# Tuning a nanobody against a Photobacterium protein

The target is a regulator of ribonuclease activity B domain-containing protein from Photobacterium, possibly just one domain of it: MKFPHDSDGEVLNRLYQDGFEFSLPTTIEFMVDFNSWPPPDKAIYALQSEFGALEFYQPEDDCLGYVLFTISDILSYELVINTQAKASDLAQEFDGVCEAWGVFIDPYTLN

The binder starts as this 112-residue nanobody: EVQLVESGGGLVQAGGSLRLSCVASGISRRIIYLAWYRQPPGNERDWVATIKHRTIEYADSVKGRFTVSRDNAKNTLYLQMNSLEPEDTATYYCWDRYIGIWGQGTLVTVSS

Here is the predicted structure of the unmutated complex.
């Protein structure tokens, strides 16, 4: 086990044990949840300036709306933690928080 | 403990309908990216449908007959299967792309 014992580390450790290829760049999705929708322009400009193109997913009944950005890079604990922290810092004053991320997993390459 | 549990499979005559459920439990993060796969007897798993965020995609072989929906309050993904054909006979699996886990599967048998 090579990762810390928090929620992000547990996901990374599962990926490691399942044979995820950490030596190659991958597309990593990050989601910034907002308690109020839509996010104000200041939040959008800040996230766009830092992370590039954004996708917007409006709230549904029992789910918060969220803003999606991607990073193409080597997946690591440091990348996940720093990206979530930076996105949260940019969104926090507008009731936004980044604490969800994921990578594409091909079901035929993990067994 | 994170797990996916499929249910709703069974025996149905051709032309009939079934609704499968995939319940996610033990997940501390919101489920966003789930898929249905199926494994016909003696064959490999084939992709059926995917929900990614609010976008849903279907394999050509099921398009128009199968519908995916999600109940976020119950952390459940559904597969509504209509106009079933004998070729739809398979064990159906739910798969979480972000965590890389499979459910145990639920058997669907479509008789002619």
């Amino acid at each position: 086990m090579k990762f810390p014992h928090d929620s992000d580390g547990e996901v990374l450790n599962r990926l490691y044990q399942d044979g995820f290829e950490f030596s190659l760049p991958t597309t990593i999705e990050f989601m910034v949840d907002f308690n109020s929708w839509p996010p104000p322009d200041k939040a959008i400009y800040a996230l766009q300036s830092e992370f590039g193109a954004l996708e917007f997913y409006q709230p549904e009944d029992d789910c918060l709306g969220y803003v999606l950005f991607t990073i193409s890079d080597i997946l690591s604990y440091e990348l996940v933690i720093n990206t979530q922290a930076k996105a949260s810092d940019l969104a926090q004053e507008f009731d936004g928080v980044c604490e969800a991320w994921g990578v594409f997993i091909d079901p035929y390459t993990l067994n | 403990e994170v797990q996916l549990v499929e249910s709703g499979g069974g025996l149905v005559q051709a032309g009939g309908s079934l609704r499968l459920s995939c319940v996610a439990s033990g997940i501390s993060r919101r489920i966003i990216y789930l898929a249905w796969y199926r494994q016909p007897p003696g064959n490999e798993r084939d992709w059926v449908a995917t929900i990614k965020h609010r976008t849903i995609e279907y394999a050509d072989s099921v398009k128009g007959r199968f519908t995916v929906s999600r109940d976020n309050a119950k952390n459940t993904l559904y597969l509504q299967m209509n106009s079933l054909e004998p070729e739809d006979t398979a064990t159906y699996y739910c798969w979480d792309r972000y965590i890389g886990i499979w459910g145990q599967g639920t058997l669907v048998t479509v008789s002619s």

The site spans target strands (including E29, M31, D33 and Y66), helices (R14, L15, P107 and L110) and loops (E60, F104 and I105). Numbering is sequential along each chain rather than following an antibody scheme. Each trial mutates the parent sequence, the best binder so far. All structures and binding changes are computed, and none is confirmed by measurement.

## Trial 1

Provided R30Q, R54K, R97K and G100L are present, the binder's hold on the target is predicted to loosen. These mutations span all three binding loops, the CDRs. Neither the starting design nor the variant can be placed reliably on the target, so contacts offer no explanation.

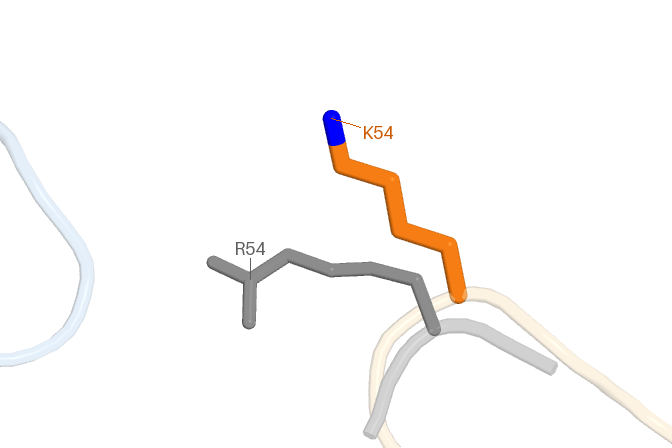
R54K with the old binder laid onto the new pose, the old side chain gray and the new orange; target residues, blue in close-ups, are too distant to appear. Here and below, any dashes link polar atoms that lie close in one sampled model; a bond that most other predictions lack is treated as absent in the text.

## Trial 2

The predicted effect of E57Y, I99Q and G100H is stronger binding. A credible pose emerges: in CDR3, Q99 hydrogen-bonds to target R14, including through backbone, and H100 rests against target R14 and L15. Binder Y57 has no lasting contact. Anchoring CDR3 to this helix plausibly helps, and all three mutations enter the parent sequence.

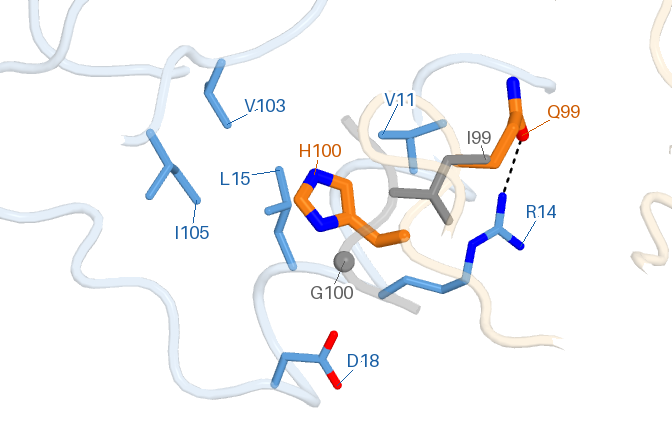
G100H and I99Q near target R14, L15 and D18.

## Trial 3

With I31L, I32F, K52R and I56K, the binder likely ranks far above the parent sequence. In CDR1, I32 touched target M31, whereas the larger, aromatic F32 also reaches target Y66 and A100. R52 in CDR2 keeps the lysine's salt bridge to target E29, while binder L31 and K56 stay unengaged.

The pose shifts, bringing binder T50 and Y57 against target P107. Fuller hydrophobic packing may explain the gain, though no mutation is isolated. All four are carried forward.

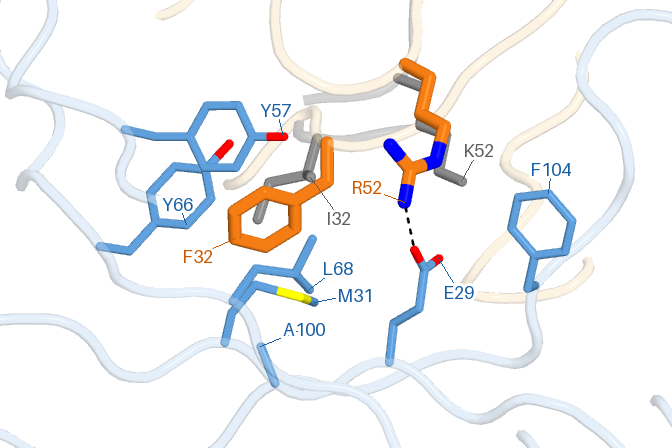
K52R and I32F near target E29, M31, Y66 and A100.

## Trial 4

Provided R54E, Y57K and Q99L are present, the modelled hold loosens sharply. In CDR2, a salt bridge from R54 to target E60 gives way to two negative charges close together, and K57 loses the tyrosine's packing against target P107 and Y108. L99 keeps only the backbone hydrogen bond to target R14. The pose shifts, and any of these changes could contribute.

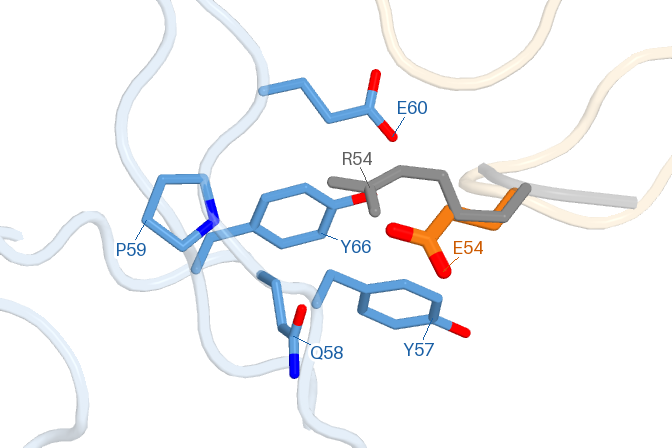
R54E near target Y57, Q58 and E60.

## Trial 5

The expected effect of R30T, Y33F and Y57H is much weaker binding. In the parent's CDR1, R30 pairs with target D33 and hydrogen-bonds to the backbone of target L64, while Y33 bonds to the backbone of target I105. Threonine lacks the charge and phenylalanine the hydroxyl, which may matter, but the variant has no dependable pose to inspect.

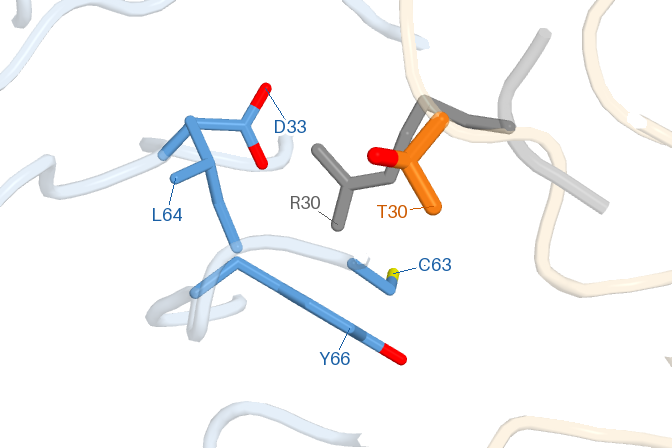
R30T near target D33, L64 and Y66.

## Trial 6

With R54T, T55E and R97A, the binder likely ranks above the parent sequence. T54 still touches target Y57 but gives up the salt bridge to target E60. E55 makes no stable contact, and A97 only grazes target I105, losing the arginine's hydrogen bond to the backbone of target D106.

Elsewhere, binder R29 gains packing against target A100, and binder R30 against target L64 and Y66. A better-seated CDR1 may outweigh the losses. The three mutations join the parent sequence.

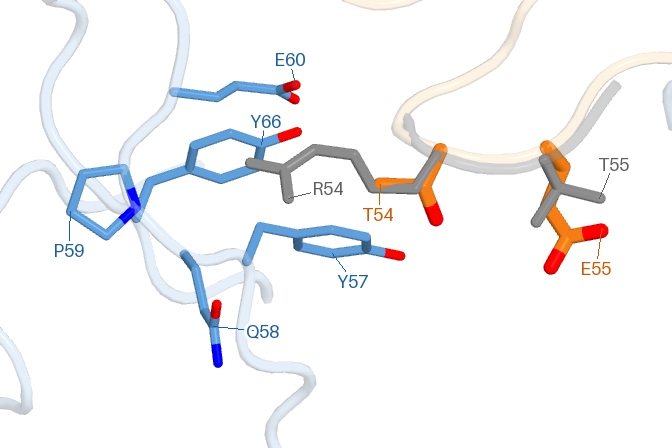
R54T and T55E near target Y57, E60 and Y66.

## Trial 7

Provided R29Y, H53M and H100W are present, the predicted hold stays about the same. Where H100 touched target L15, the broad W100 also covers target R14, D18 and I105 and adds hydrogen bonds. However, Y29 loses the salt bridge to target E99, and M53 loses the hydrogen bond to target Y66 and contact with target M31 and L68. Gains and losses may cancel, and the parent sequence stays.

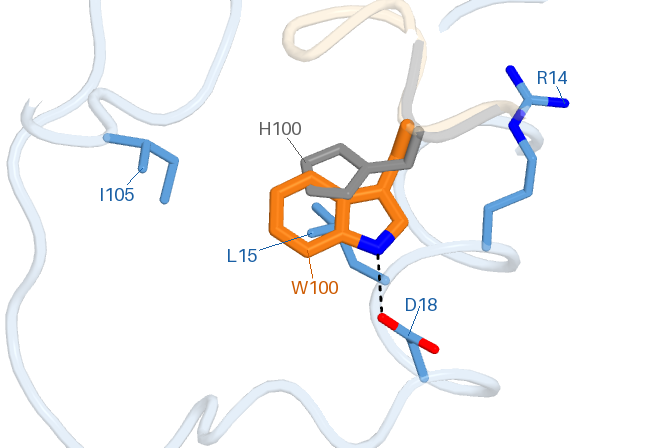
H100W near target R14, L15, D18 and I105.

## Trial 8

The computed effect of R52K, Y57N and Y98H is weaker binding. In CDR3, H98 preserves the tyrosine's hydrogen bond to target E29 and its packing against target M31 and G102. K52 keeps its salt bridge but loses arginine's contact with target F104 and P107, and N57 leaves target P107 and Y108. Reduced coverage of this nonpolar patch is a plausible cause.

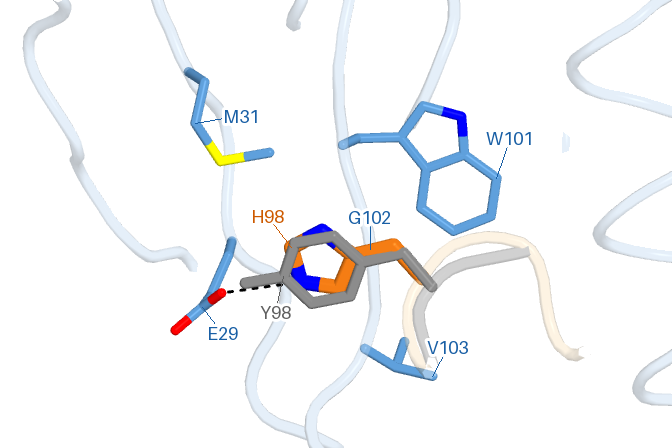
Y98H near target E29, M31 and G102.

## Trial 9

With T54G, Y57E and H100L, the binder likely ranks far below the parent sequence. L100 keeps target L15 and adds R14, but G54 loses target Y57, and binder E57 no longer engages target P107 and Y108. Binder Y33 and W47 also part from target L110, suggesting that the damage extends beyond the mutated positions.

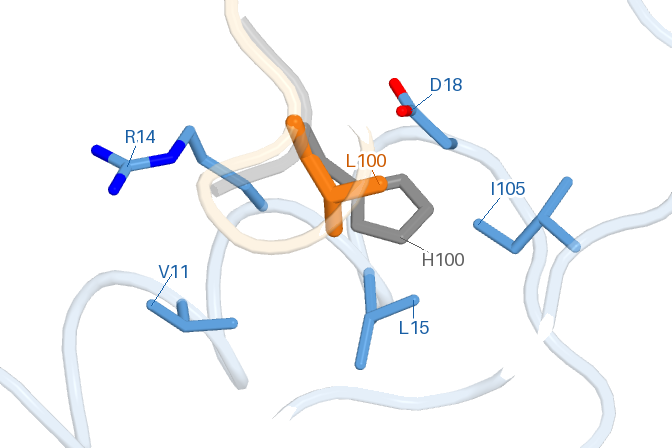
H100L near target R14, L15 and D18.

## Trial 10

Provided Y33L, Y57F and Y98Q are present, the hold is expected to loosen greatly. F57 retains the packing against target P107 and Y108, so that contact seems to need only the ring. L33 loses its hydrogen bond to target I105, and Q98 loses its bond to target E29. Both merely brush the surface in a shifted pose, making them the likelier causes.

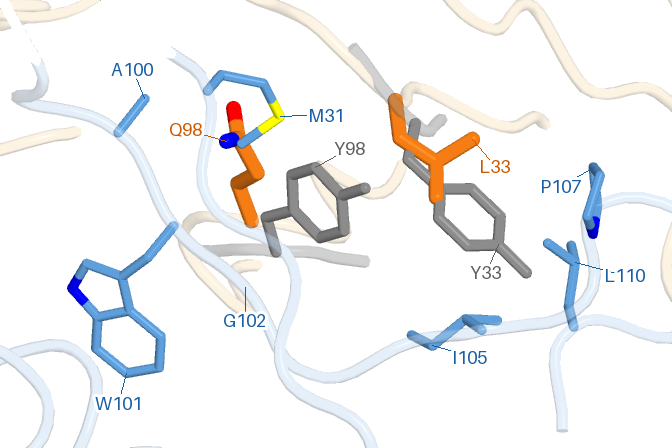
Y98Q and Y33L near target M31, G102, I105 and L110.

## Trial 11

The predicted effect of R30V, R52H and Q99S is much weaker binding. V30 touches target C63 but cannot replace the salt bridge to target D33. H52 trades its salt bridge with target E29 for a hydrogen bond, and S99 keeps only the backbone bond to target R14. Shorter, uncharged replacements for the arginines appear poorly suited to this acidic surface.

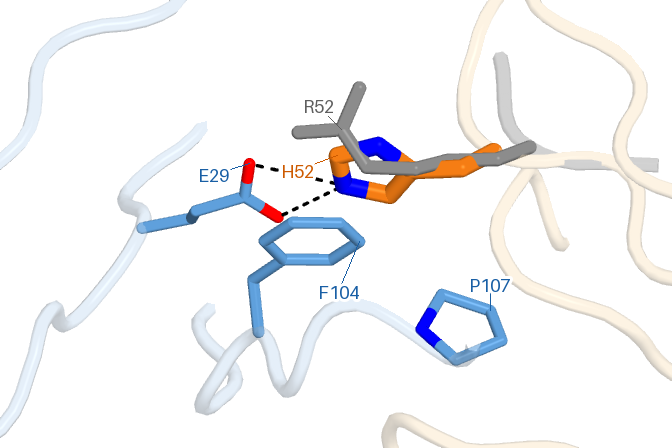
R52H near target E29, F104 and P107.

## Trial 12

With R30I, Y33V, Y98S and H100N, the binder likely ranks far below the parent sequence. The mutations remove side chains that engaged target D33, I105, E29 and L15, respectively. No trustworthy pose remains, so their individual costs are unknown.

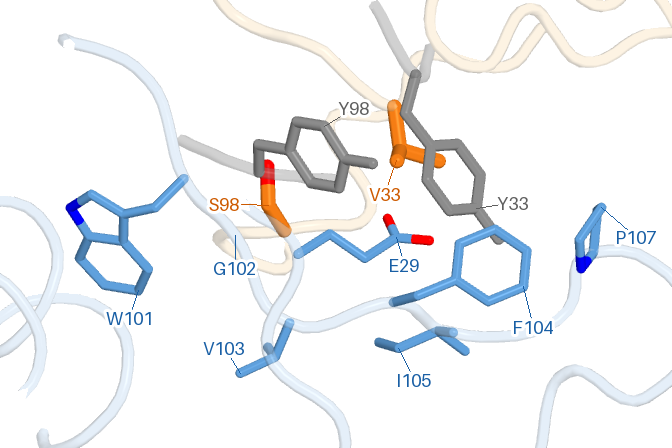
Y98S and Y33V near target E29, G102, I105 and P107.

## Trial 13

Provided F32T, H53Y, T54V and Y98S are present, the computed hold loosens markedly. T32 retains only target Y66, S98 scarcely reaches the surface, and V54 loses target Y57. Y53 hydrogen-bonds to target E29 instead of Y66. Binder positions 32, 53 and 98 all lose target M31, suggesting that this hydrophobic side chain is worth covering.

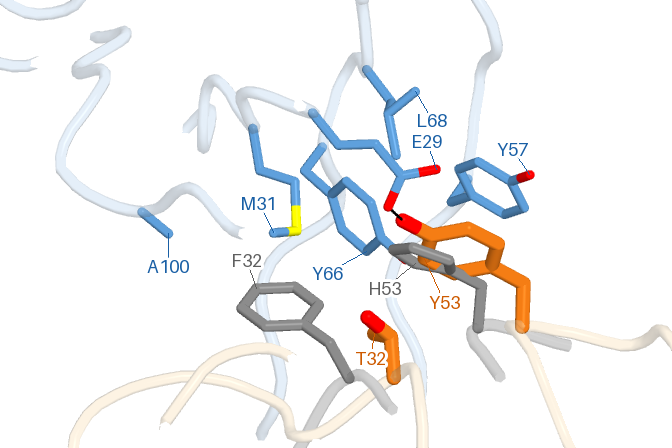
H53Y and F32T near target E29, M31, Y66 and L68.

## Trial 14

The modelled effect of Y33W, H53T and A97I is much weaker binding. In a shifted pose, I97 reaches target F104, but W33 loses the tyrosine's contacts with target I105 and L110. T53 touches only target C63, leaving the histidine's place among target M31, Y57, Y66 and L68. An aromatic ring alone seems insufficient at binder position 33.

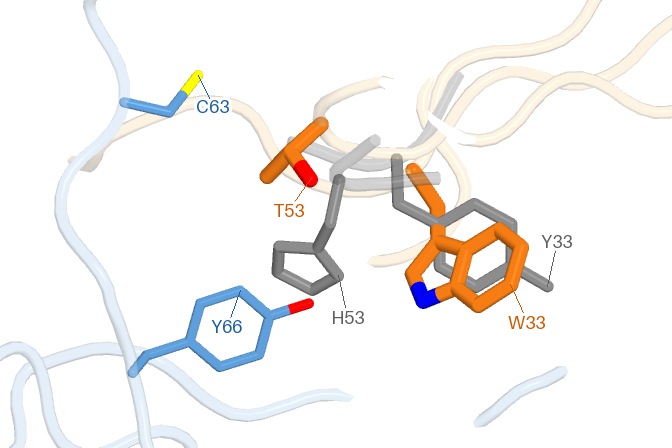
H53T and Y33W near target C63 and Y66, with the old binder laid onto the new pose.

## Trial 15

With L34V, T54G, Y57K and H100G, the binder likely ranks below the parent sequence. Binder position 34 stays out of contact. G54 only skims target Y57, K57 loses target P107 and Y108, and G100 loses target L15. Glycine has no side chain to bury, and the thinner packing may explain the decline.

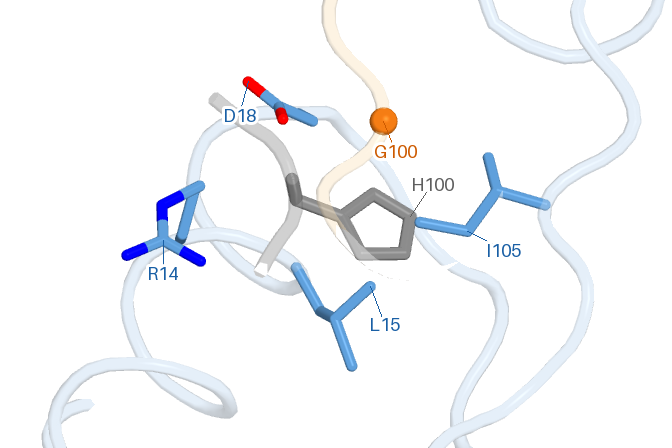
H100G near target R14, L15, D18 and I105.

## Trial 16

Provided R30K, T50G and R52K are present, the predicted hold loosens substantially. The lysines preserve the salt bridges to target D33 and E29, but K30 loses packing against target L64 and Y66, and K52 against target F104 and P107. Arginine's flat tip may supply packing that lysine cannot. G50 also loses target L110, however, so the lysines cannot be singled out.

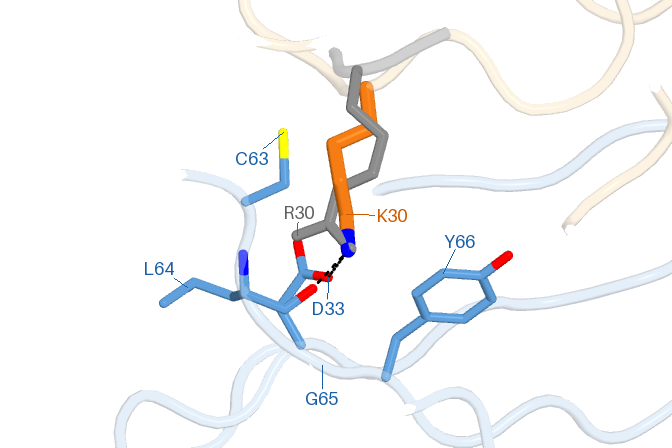
R30K near target D33, C63, L64 and Y66.

## What the target wants

The best design comes from trial 6, retains the mutations of trials 2 and 3, and is predicted to bind far better than the start: EVQLVESGGGLVQAGGSLRLSCVASGISRRLFYLAWYRQPPGNERDWVATIRHTEKYYADSVKGRFTVSRDNAKNTLYLQMNSLEPEDTATYYCWDAYQHIWGQGTLVTVSS

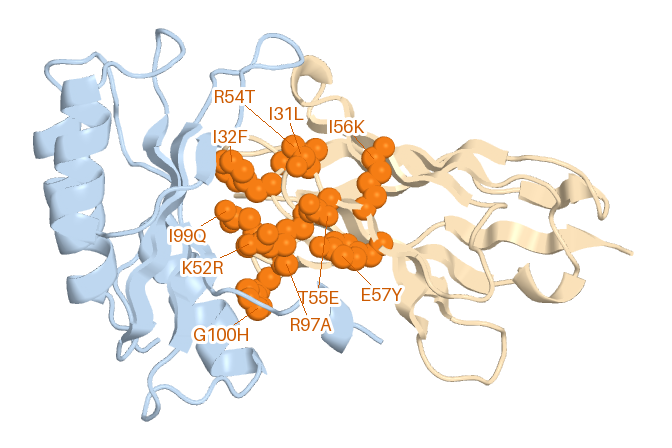
The final complex, with the target pale blue, the binder pale orange and side chains that differ from the start as orange spheres.

Because mutations came in groups, each positional preference is an inference. The predictions favor arginine at binder positions 30 and 52, pairing with target D33 and E29 while lying against nearby nonpolar groups. They favor binder F32, H53 and Y98 around target M31, with the latter two also hydrogen-bonding. Binder Y33 suits target I105, and an aromatic ring at binder position 57 suits target P107 and Y108. Binder W47, T50 and W95 cover target L110.

At the helix bearing target R14 and L15, the predictions favor polar Q99 and a ring at position 100 of the binder. Tryptophan there is tolerated alongside Y29 and M53, and the arginines at binder positions 54 and 97 appear dispensable.

The predictions argue against shrinking the contacting aromatics, replacing binder Y33, R30 or R52 even with similar residues, and putting negative charge at binder position 54, beside target E60.